# Single replacements in a minibinder against a DUF596 protein

The target is a DUF596 domain-containing protein from Neisseriaceae.

Target sequence: MRKLNNHDVHKRYQDRLEEDVEFTINYELPLSCLWSTIKDFSSDFEEKTEAFFILFKELLRRGHLKLQRDGQIIGHTPEEWEQIFREVWPEYEIEPNPLPGYAPFDIGMWLTVEAPAYAVWIDPEDGSEYWAG

Starting binder sequence: SEELQEKIYAIANETHDIILADAEKIKKKNLRMLFDKLIAIFYKAYAGEDLEKVYKEAQELKELAKEVIVEDGQ

Predicted starting complex, target first:
């Protein structure tokens, strides 16, 4: 692996971070759309993964995003959530060796059906929740 | 069934991109509805349930997304 410097990727991604934060908050998108939002940042899966987690943690830090599992909002810190997702994060953007009888599975589908938790968007004015997936 | 699953994923991913590209034109209520339907398609395709029916649903959702973008964008 080329060693990724999170500070280096953060610096390079910084120019668009605020725009991507505002976009995802305004449209209350499922986690697969967070991936779709950042996937043109780089052609490199590892760099896109870093951009995803920068956006992901920032949304959690700001309180706009919470995460739920099995109908319950779980209050991990942004860094704890990142670690949970990384522990099971797919090795490839598109599975090169799908299970017999299954089509290749990509990370957007993983974020939709196999993620450890799913998005709940919080309206800052009244605390209302939208469960996005 | 593997081939059909791939076709469903392709349409669903295309629909995902169509919706996201024009999200600013879509009323929030309709954006939520479109993504809820899209998520259901991914679940059904992943589970392998009744893939011919799911394929038809995916085609219909793509057309619905285009119609919603036009109607809400007026």
């Amino acid at each position: 692996m080329r060693k990724l410097n999170n500070h280096d990727v953060h610096k390079r991604y910084q120019d668009r971070l605020e725009e991507d934060v505002e976009f995802t908050i305004n449209y209350e998108l499922p986690l697969s759309c967070l991936w779709s939002t950042i996937k043109d940042f780089s052609s490199d899966f590892e760099e896109k993964t870093e951009a995803f987690f920068i956006l992901f943690k920032e949304l959690l830090r700001r309180g706009h995003l919470k995460l739920q599992r099995d109908g319950q909002i779980i209050g991990h810190t942004p860094e704890e959530w990142e670690q949970i997702f990384r522990e099971v994060w797919p090795e490839y953007e598109i599975e090169p060796n799908p299970l017999p009888g299954y089509a290749p599975f990509d990370i957007g589908m993983w974020l939709t059906v196999e993620a450890p938790a799913y998005a709940v968007w919080i309206d800052p004015e009244d605390g209302s929740e939208y469960w996005a997936g | 069934s593997e081939e059909l699953q791939e076709k469903i994923y392709a349409i669903a991913n295309e629909t995902h991109d169509i919706i996201l590209a024009d999200a600013e034109k879509i009323k929030k209520k309709n954006l939520r509805m479109l993504f809820d339907k899209l998520i259901a398609i991914f679940y059904k395709a992943y589970a392998g349930e009744d893939l011919e029916k799911v394929y038809k649903e995916a085609q219909e959702l793509k057309e619905l997304a285009k119609e919603v973008i036009v109607e809400d964008g007026q």

All structures and binding outcomes here are computed predictions, untested by experiment.

## Round 1: I39L

I39L: a worse binder, by prediction. Binder I39, in helix 2, rests against target T112, whereas the leucine variant cannot be placed on the target with confidence. The two side chains are equal in size but branch differently, which suggests that shape matters here. The starting design remains the running best.

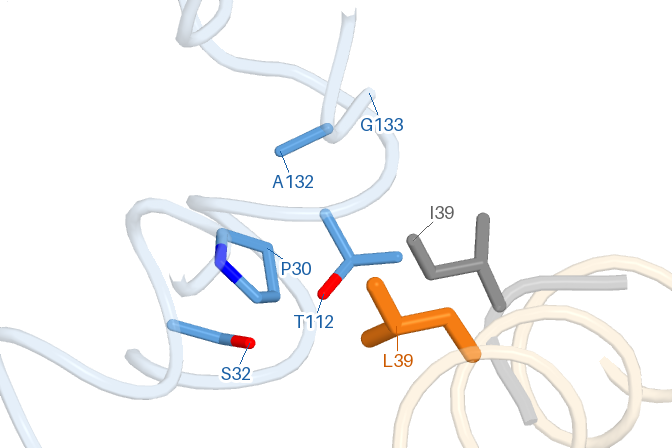
I39L near target P30, T112 and A132, with the old side chain gray, the new one orange and target residues blue. The close-ups each come from a single predicted structure, whose polar contacts are dashed; some don't hold up in repeat predictions, and the text doesn't count them.

## Round 2: F35N

Predicted binding with F35N holds. In binder helix 2, F35 covers target L29, P30 and C33. Asparagine keeps P30 and hydrogen bonds to target Y130 and the A132 backbone, while other binder residues both gain and lose contacts. New polar bonds may offset the lost nonpolar surface. A tie does not displace the running best, so F35 stays.

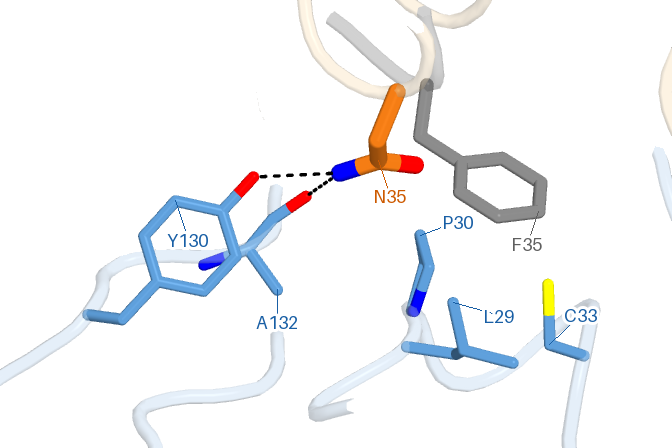
F35N with target L29, P30, C33, Y130 and A132.

## Round 3: E24V

E24V may render the binder less potent than the running best, according to the prediction. Binder E24, in helix 1, lies against target Y27; with valine, no reliable binding arrangement emerges. Valine is poorly suited to helices, a possible cause that the contacts cannot confirm.

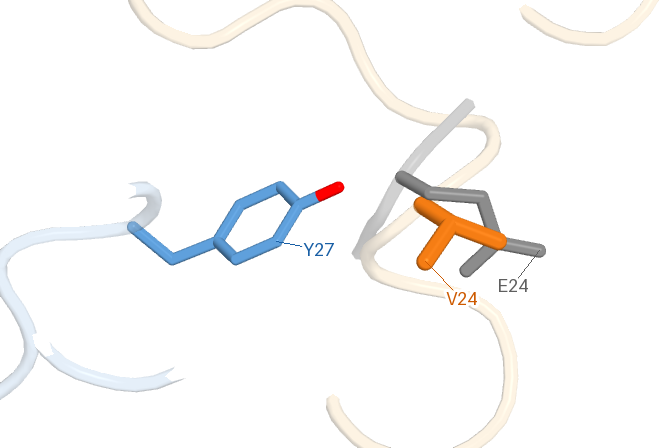
E24V beside target Y27.

## Round 4: E6V

Against the target, E6V makes for an essentially unchanged binder in the model. Binder E6, early in helix 1, touches target loop residues A103 and P104, and valine shifts to Y102 and A103. The negative charge appears dispensable.

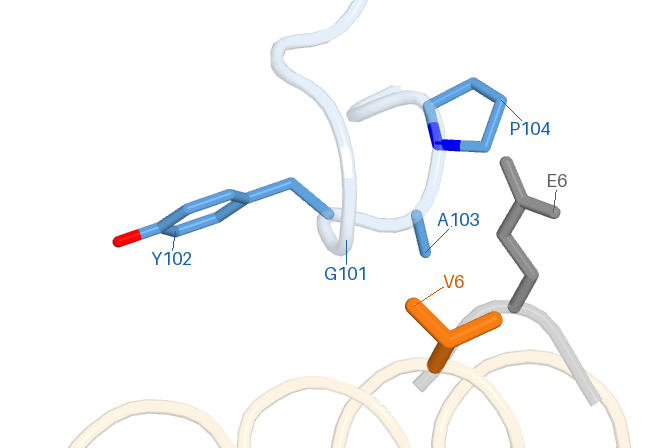
E6V with target G101 through P104.

## Round 5: S1H

S1H: no appreciable change in predicted binding. The binder's terminal serine has no lasting contact, and histidine only grazes target G101, probably too lightly to matter.

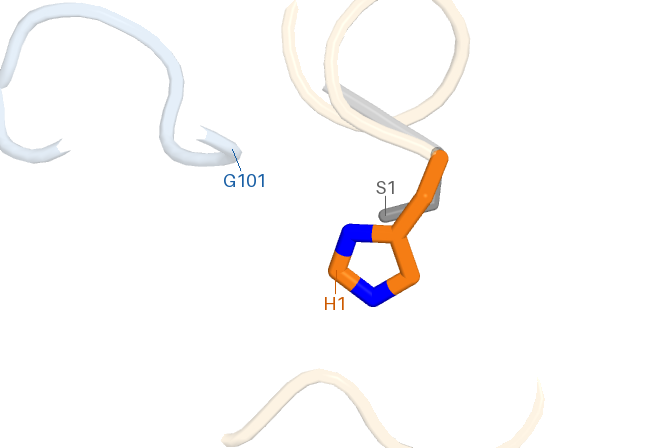
S1H beside target G101.

## Round 6: I39E

Modelled binding with I39E worsens. Binder I39 packs against target T112, but with glutamate the binder's placement becomes uncertain. Burying a charge is costly, although the result with leucine suggests that losing isoleucine's shape is harmful in itself.

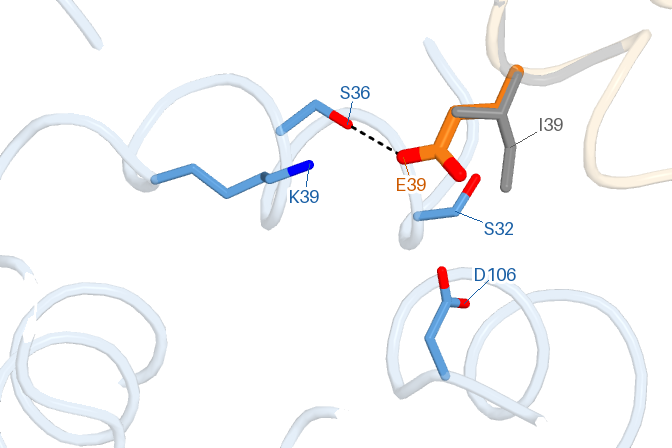
I39E, with the old binder laid onto the new pose, near target S32, S36, K39 and D106.

## Round 7: E6H

E6H is predicted to leave the binder about as potent as the running best. Glutamate's packing against target A103 and P104 gives way to a faint touch on P104. Hydrogen bonds from binder Q5 to the target A103 backbone and from binder N13 to target D106 also disappear, so neither seems essential.

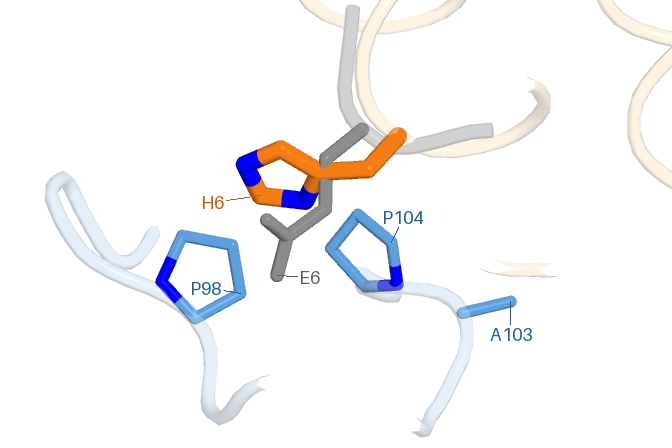
E6H with target P98, A103 and P104.

## Round 8: F42L

Against the target, F42L makes for a binder of similar computed strength. Like the phenylalanine it replaces in binder helix 2, leucine sits on target M109 and T112, so an aromatic ring seems unnecessary. Binder Q5 again loses its hydrogen bond without evident cost.

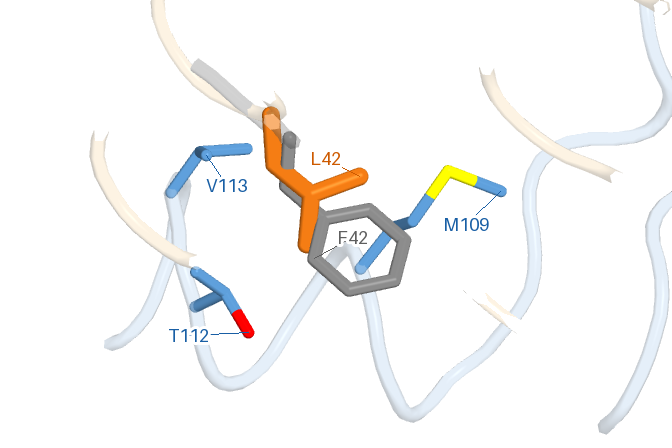
F42L with target M109, T112 and V113.

## Round 9: A23I

A23I: a far better binder in the prediction, and the new running best. In binder helix 1, both alanine and isoleucine contact target F23 and Y27. The larger aliphatic side chain probably fills the space beside these rings more completely. The gain comes even though binder N13, H16 and L20 lose their contacts with target D106, S32 and F23, respectively. How well one side chain fits can evidently matter more than how many contacts there are.

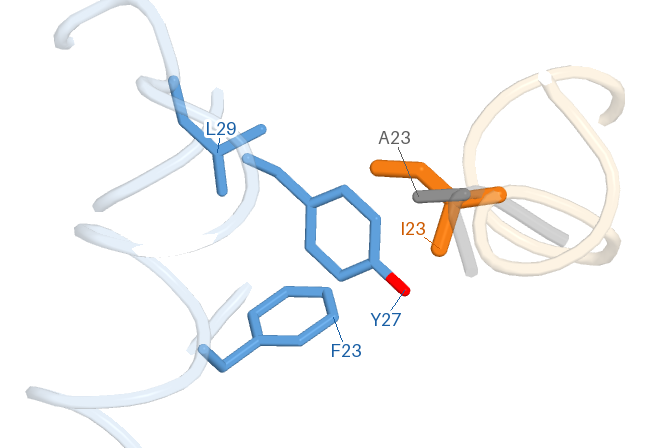
A23I with target F23, Y27 and L29.

## Round 10: R32K

Binding with R32K is expected to hold. Binder R32, in helix 2, forms a salt bridge with target E28 and leans on target Y130. Lysine keeps only the Y130 contact, suggesting that the salt bridge adds little, as is common for charges exposed to water.

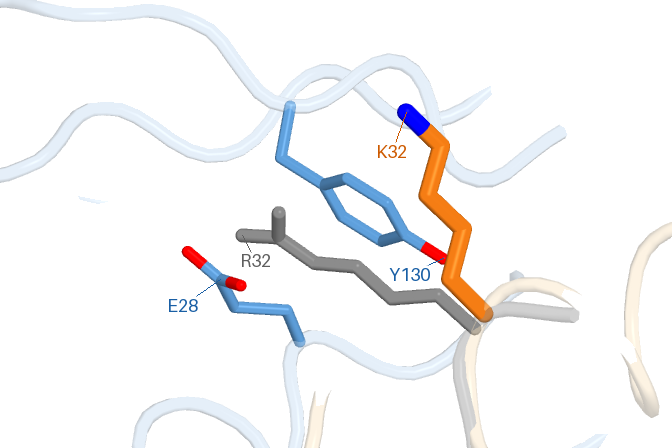
R32K with target E28 and Y130.

## Round 11: Y43R

Y43R may render the binder far more potent than the running best, by prediction, and is carried forward with A23I. In binder helix 2, tyrosine packs against target V113, whereas arginine donates a hydrogen bond to the target T112 backbone. Binder D36 gains a hydrogen bond to target Y130, while binder Q5 loses its backbone partner and binder K28 its salt bridge with target E28.

Long, flexible arginine may suit this polar edge better than a rigid ring. However, tyrosine bonds to the same backbone in the starting design, so that bond alone is an incomplete explanation.

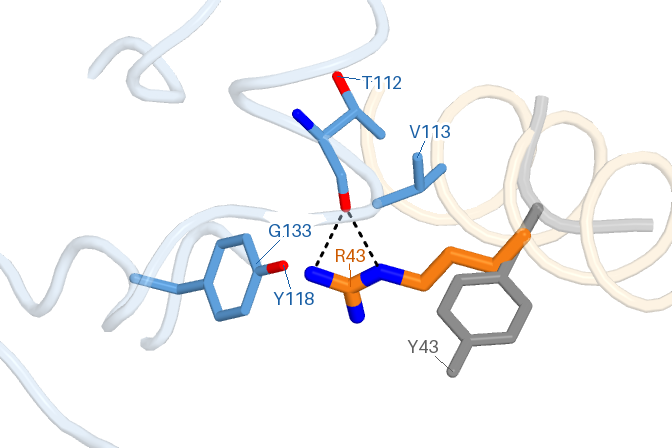
Y43R with target T112, V113, Y118 and G133.

## Round 12: E24K

Against the target, E24K makes for a binder with much the same predicted affinity. Glutamate now only brushes target Y27, as does lysine, and binder R43 picks up target G133. The sign of the charge seems unimportant. Both residues suit helices better than valine, though valine was tried in a different background.

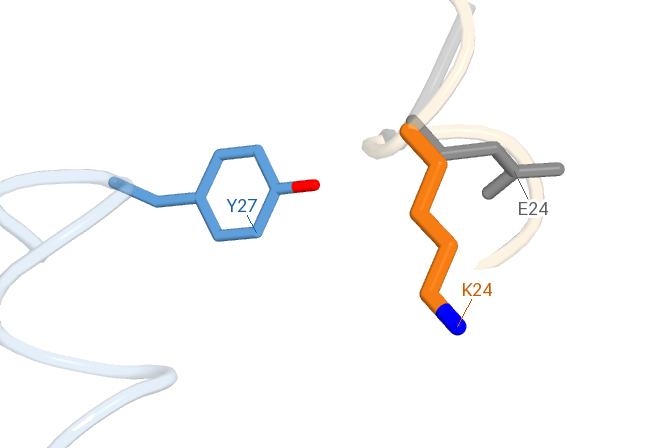
E24K beside target Y27.

## Round 13: I23W

I23W: a far worse binder, as modelled. Tryptophan meets the same target F23 and Y27 as isoleucine. Binder H16 loses its hydrogen bond to target S36, while binder K28 and L31 gain contacts with target E28 and L29. The bulky ring may overfill a space that alanine underfills, shifting the binder. I23 stays.

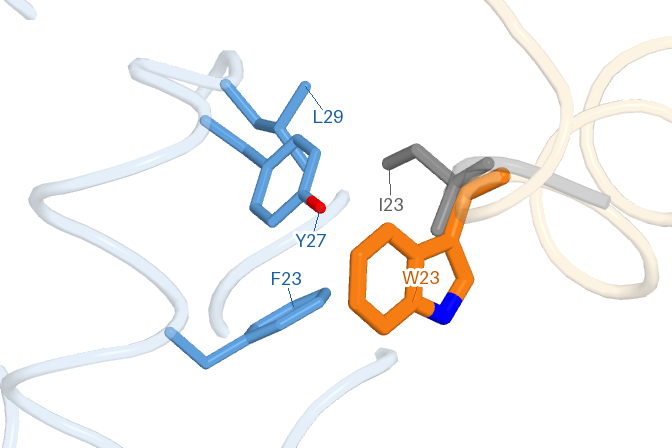
I23W with target F23, Y27 and L29.

## Round 14: H16K

Predicted binding with H16K improves, and the replacement joins the running best. In binder helix 1, histidine's hydrogen bond to target S36 gives way to lysine's packing against target C33. Binder R43 also reaches target G133. Lysine's flexible hydrocarbon stem may fit along this target helix better than the histidine ring does.

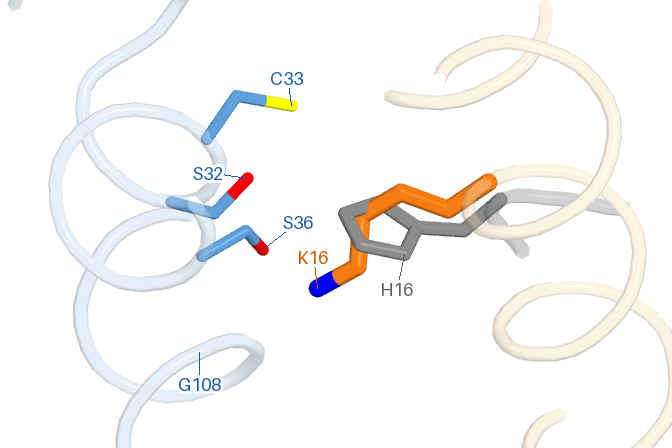
H16K with target S32, C33, S36 and G108.

## Round 15: E2K

E2K is computed to leave the binder roughly as potent as the running best. Binder E2, at the start of helix 1, has no stable partner in this design, while lysine reaches target G101 and Y102. These peripheral contacts apparently add little.

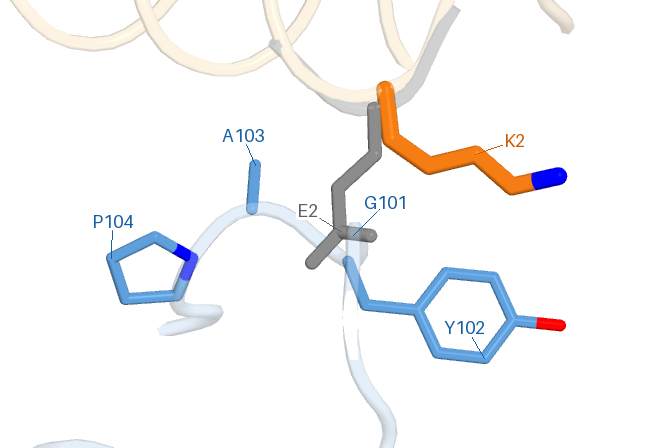
E2K with target G101 through P104.

## Round 16: E6N

Against the target, E6N makes for an effectively unchanged binder in the prediction. Binder E6 now only skims target A103 and P104, and asparagine settles against target Y102. The loop again seems indifferent to the side chain facing it.

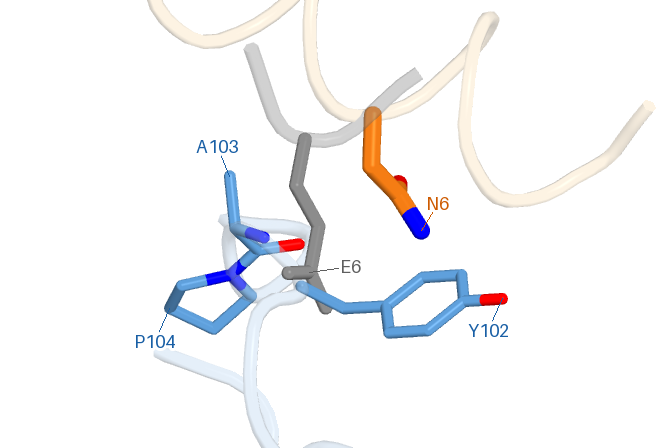
E6N with target Y102, A103 and P104.

## Round 17: F42A

F42A: no clear change in modelled binding. Phenylalanine's packing against target M109 and T112 dwindles to light touches on these residues and V113. Binder N13 regains its hydrogen bond to target D106, which may compensate. Taken with F42L, the result suggests that bulk is optional here.

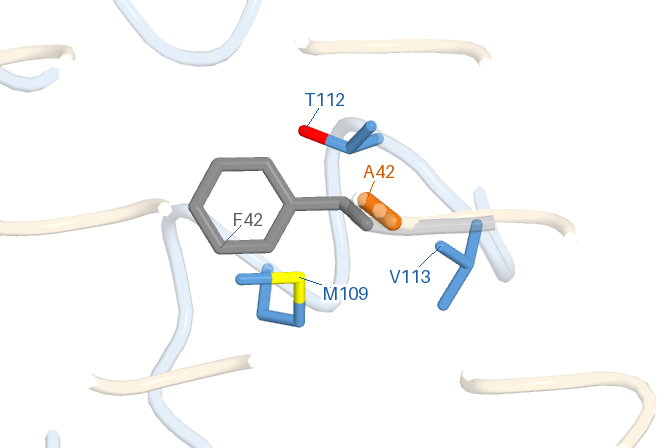
F42A with target M109, T112 and V113.

## Round 18: E6A

Computed binding with E6A holds. Alanine nestles against target Y102 and A103, replacing glutamate's slight contact with A103 and P104. As with valine, histidine and asparagine, the contacts move without evident benefit, and the binder keeps E6.

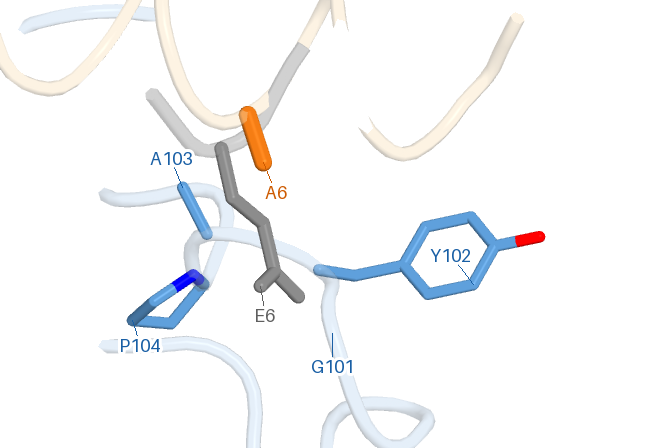
E6A with target G101 through P104.

## H16K+A23I+Y43R

The best design overall carries H16K+A23I+Y43R. It is predicted to bind far better than the start, with a confidently modelled interface.

Final binder sequence: SEELQEKIYAIANETKDIILADIEKIKKKNLRMLFDKLIAIFRKAYAGEDLEKVYKEAQELKELAKEVIVEDGQ

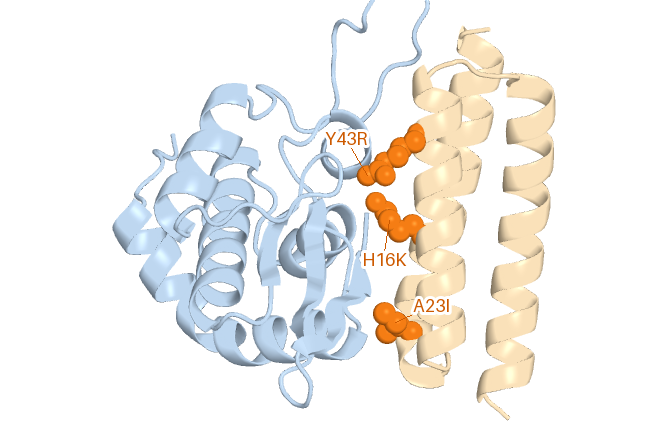
The final complex, with the target pale blue, the binder pale orange and the side chains of H16K+A23I+Y43R as orange spheres.

## What the target wants from a binder

In binder helix 1, the predictions favor a medium-sized aliphatic side chain, I23, against target F23 and Y27, and lysine over histidine at position 16, beside target C33. In helix 2, they favor the branched, nonpolar I39 against target P30 and T112, and arginine over tyrosine at position 43, within reach of the target T112 backbone.

Binder Y9 and Y46 contact target F105, and binder L20 and L31 contact target C33 and Y27, respectively, though no replacement tests their importance. Binder positions 32, 35 and 42 lie in the interface yet accept the replacements tried, and those at positions 1, 2 and 6 offer no predicted gain.

The predictions disfavor tryptophan or alanine at binder position 23, leucine or glutamate at 39, and valine at 24.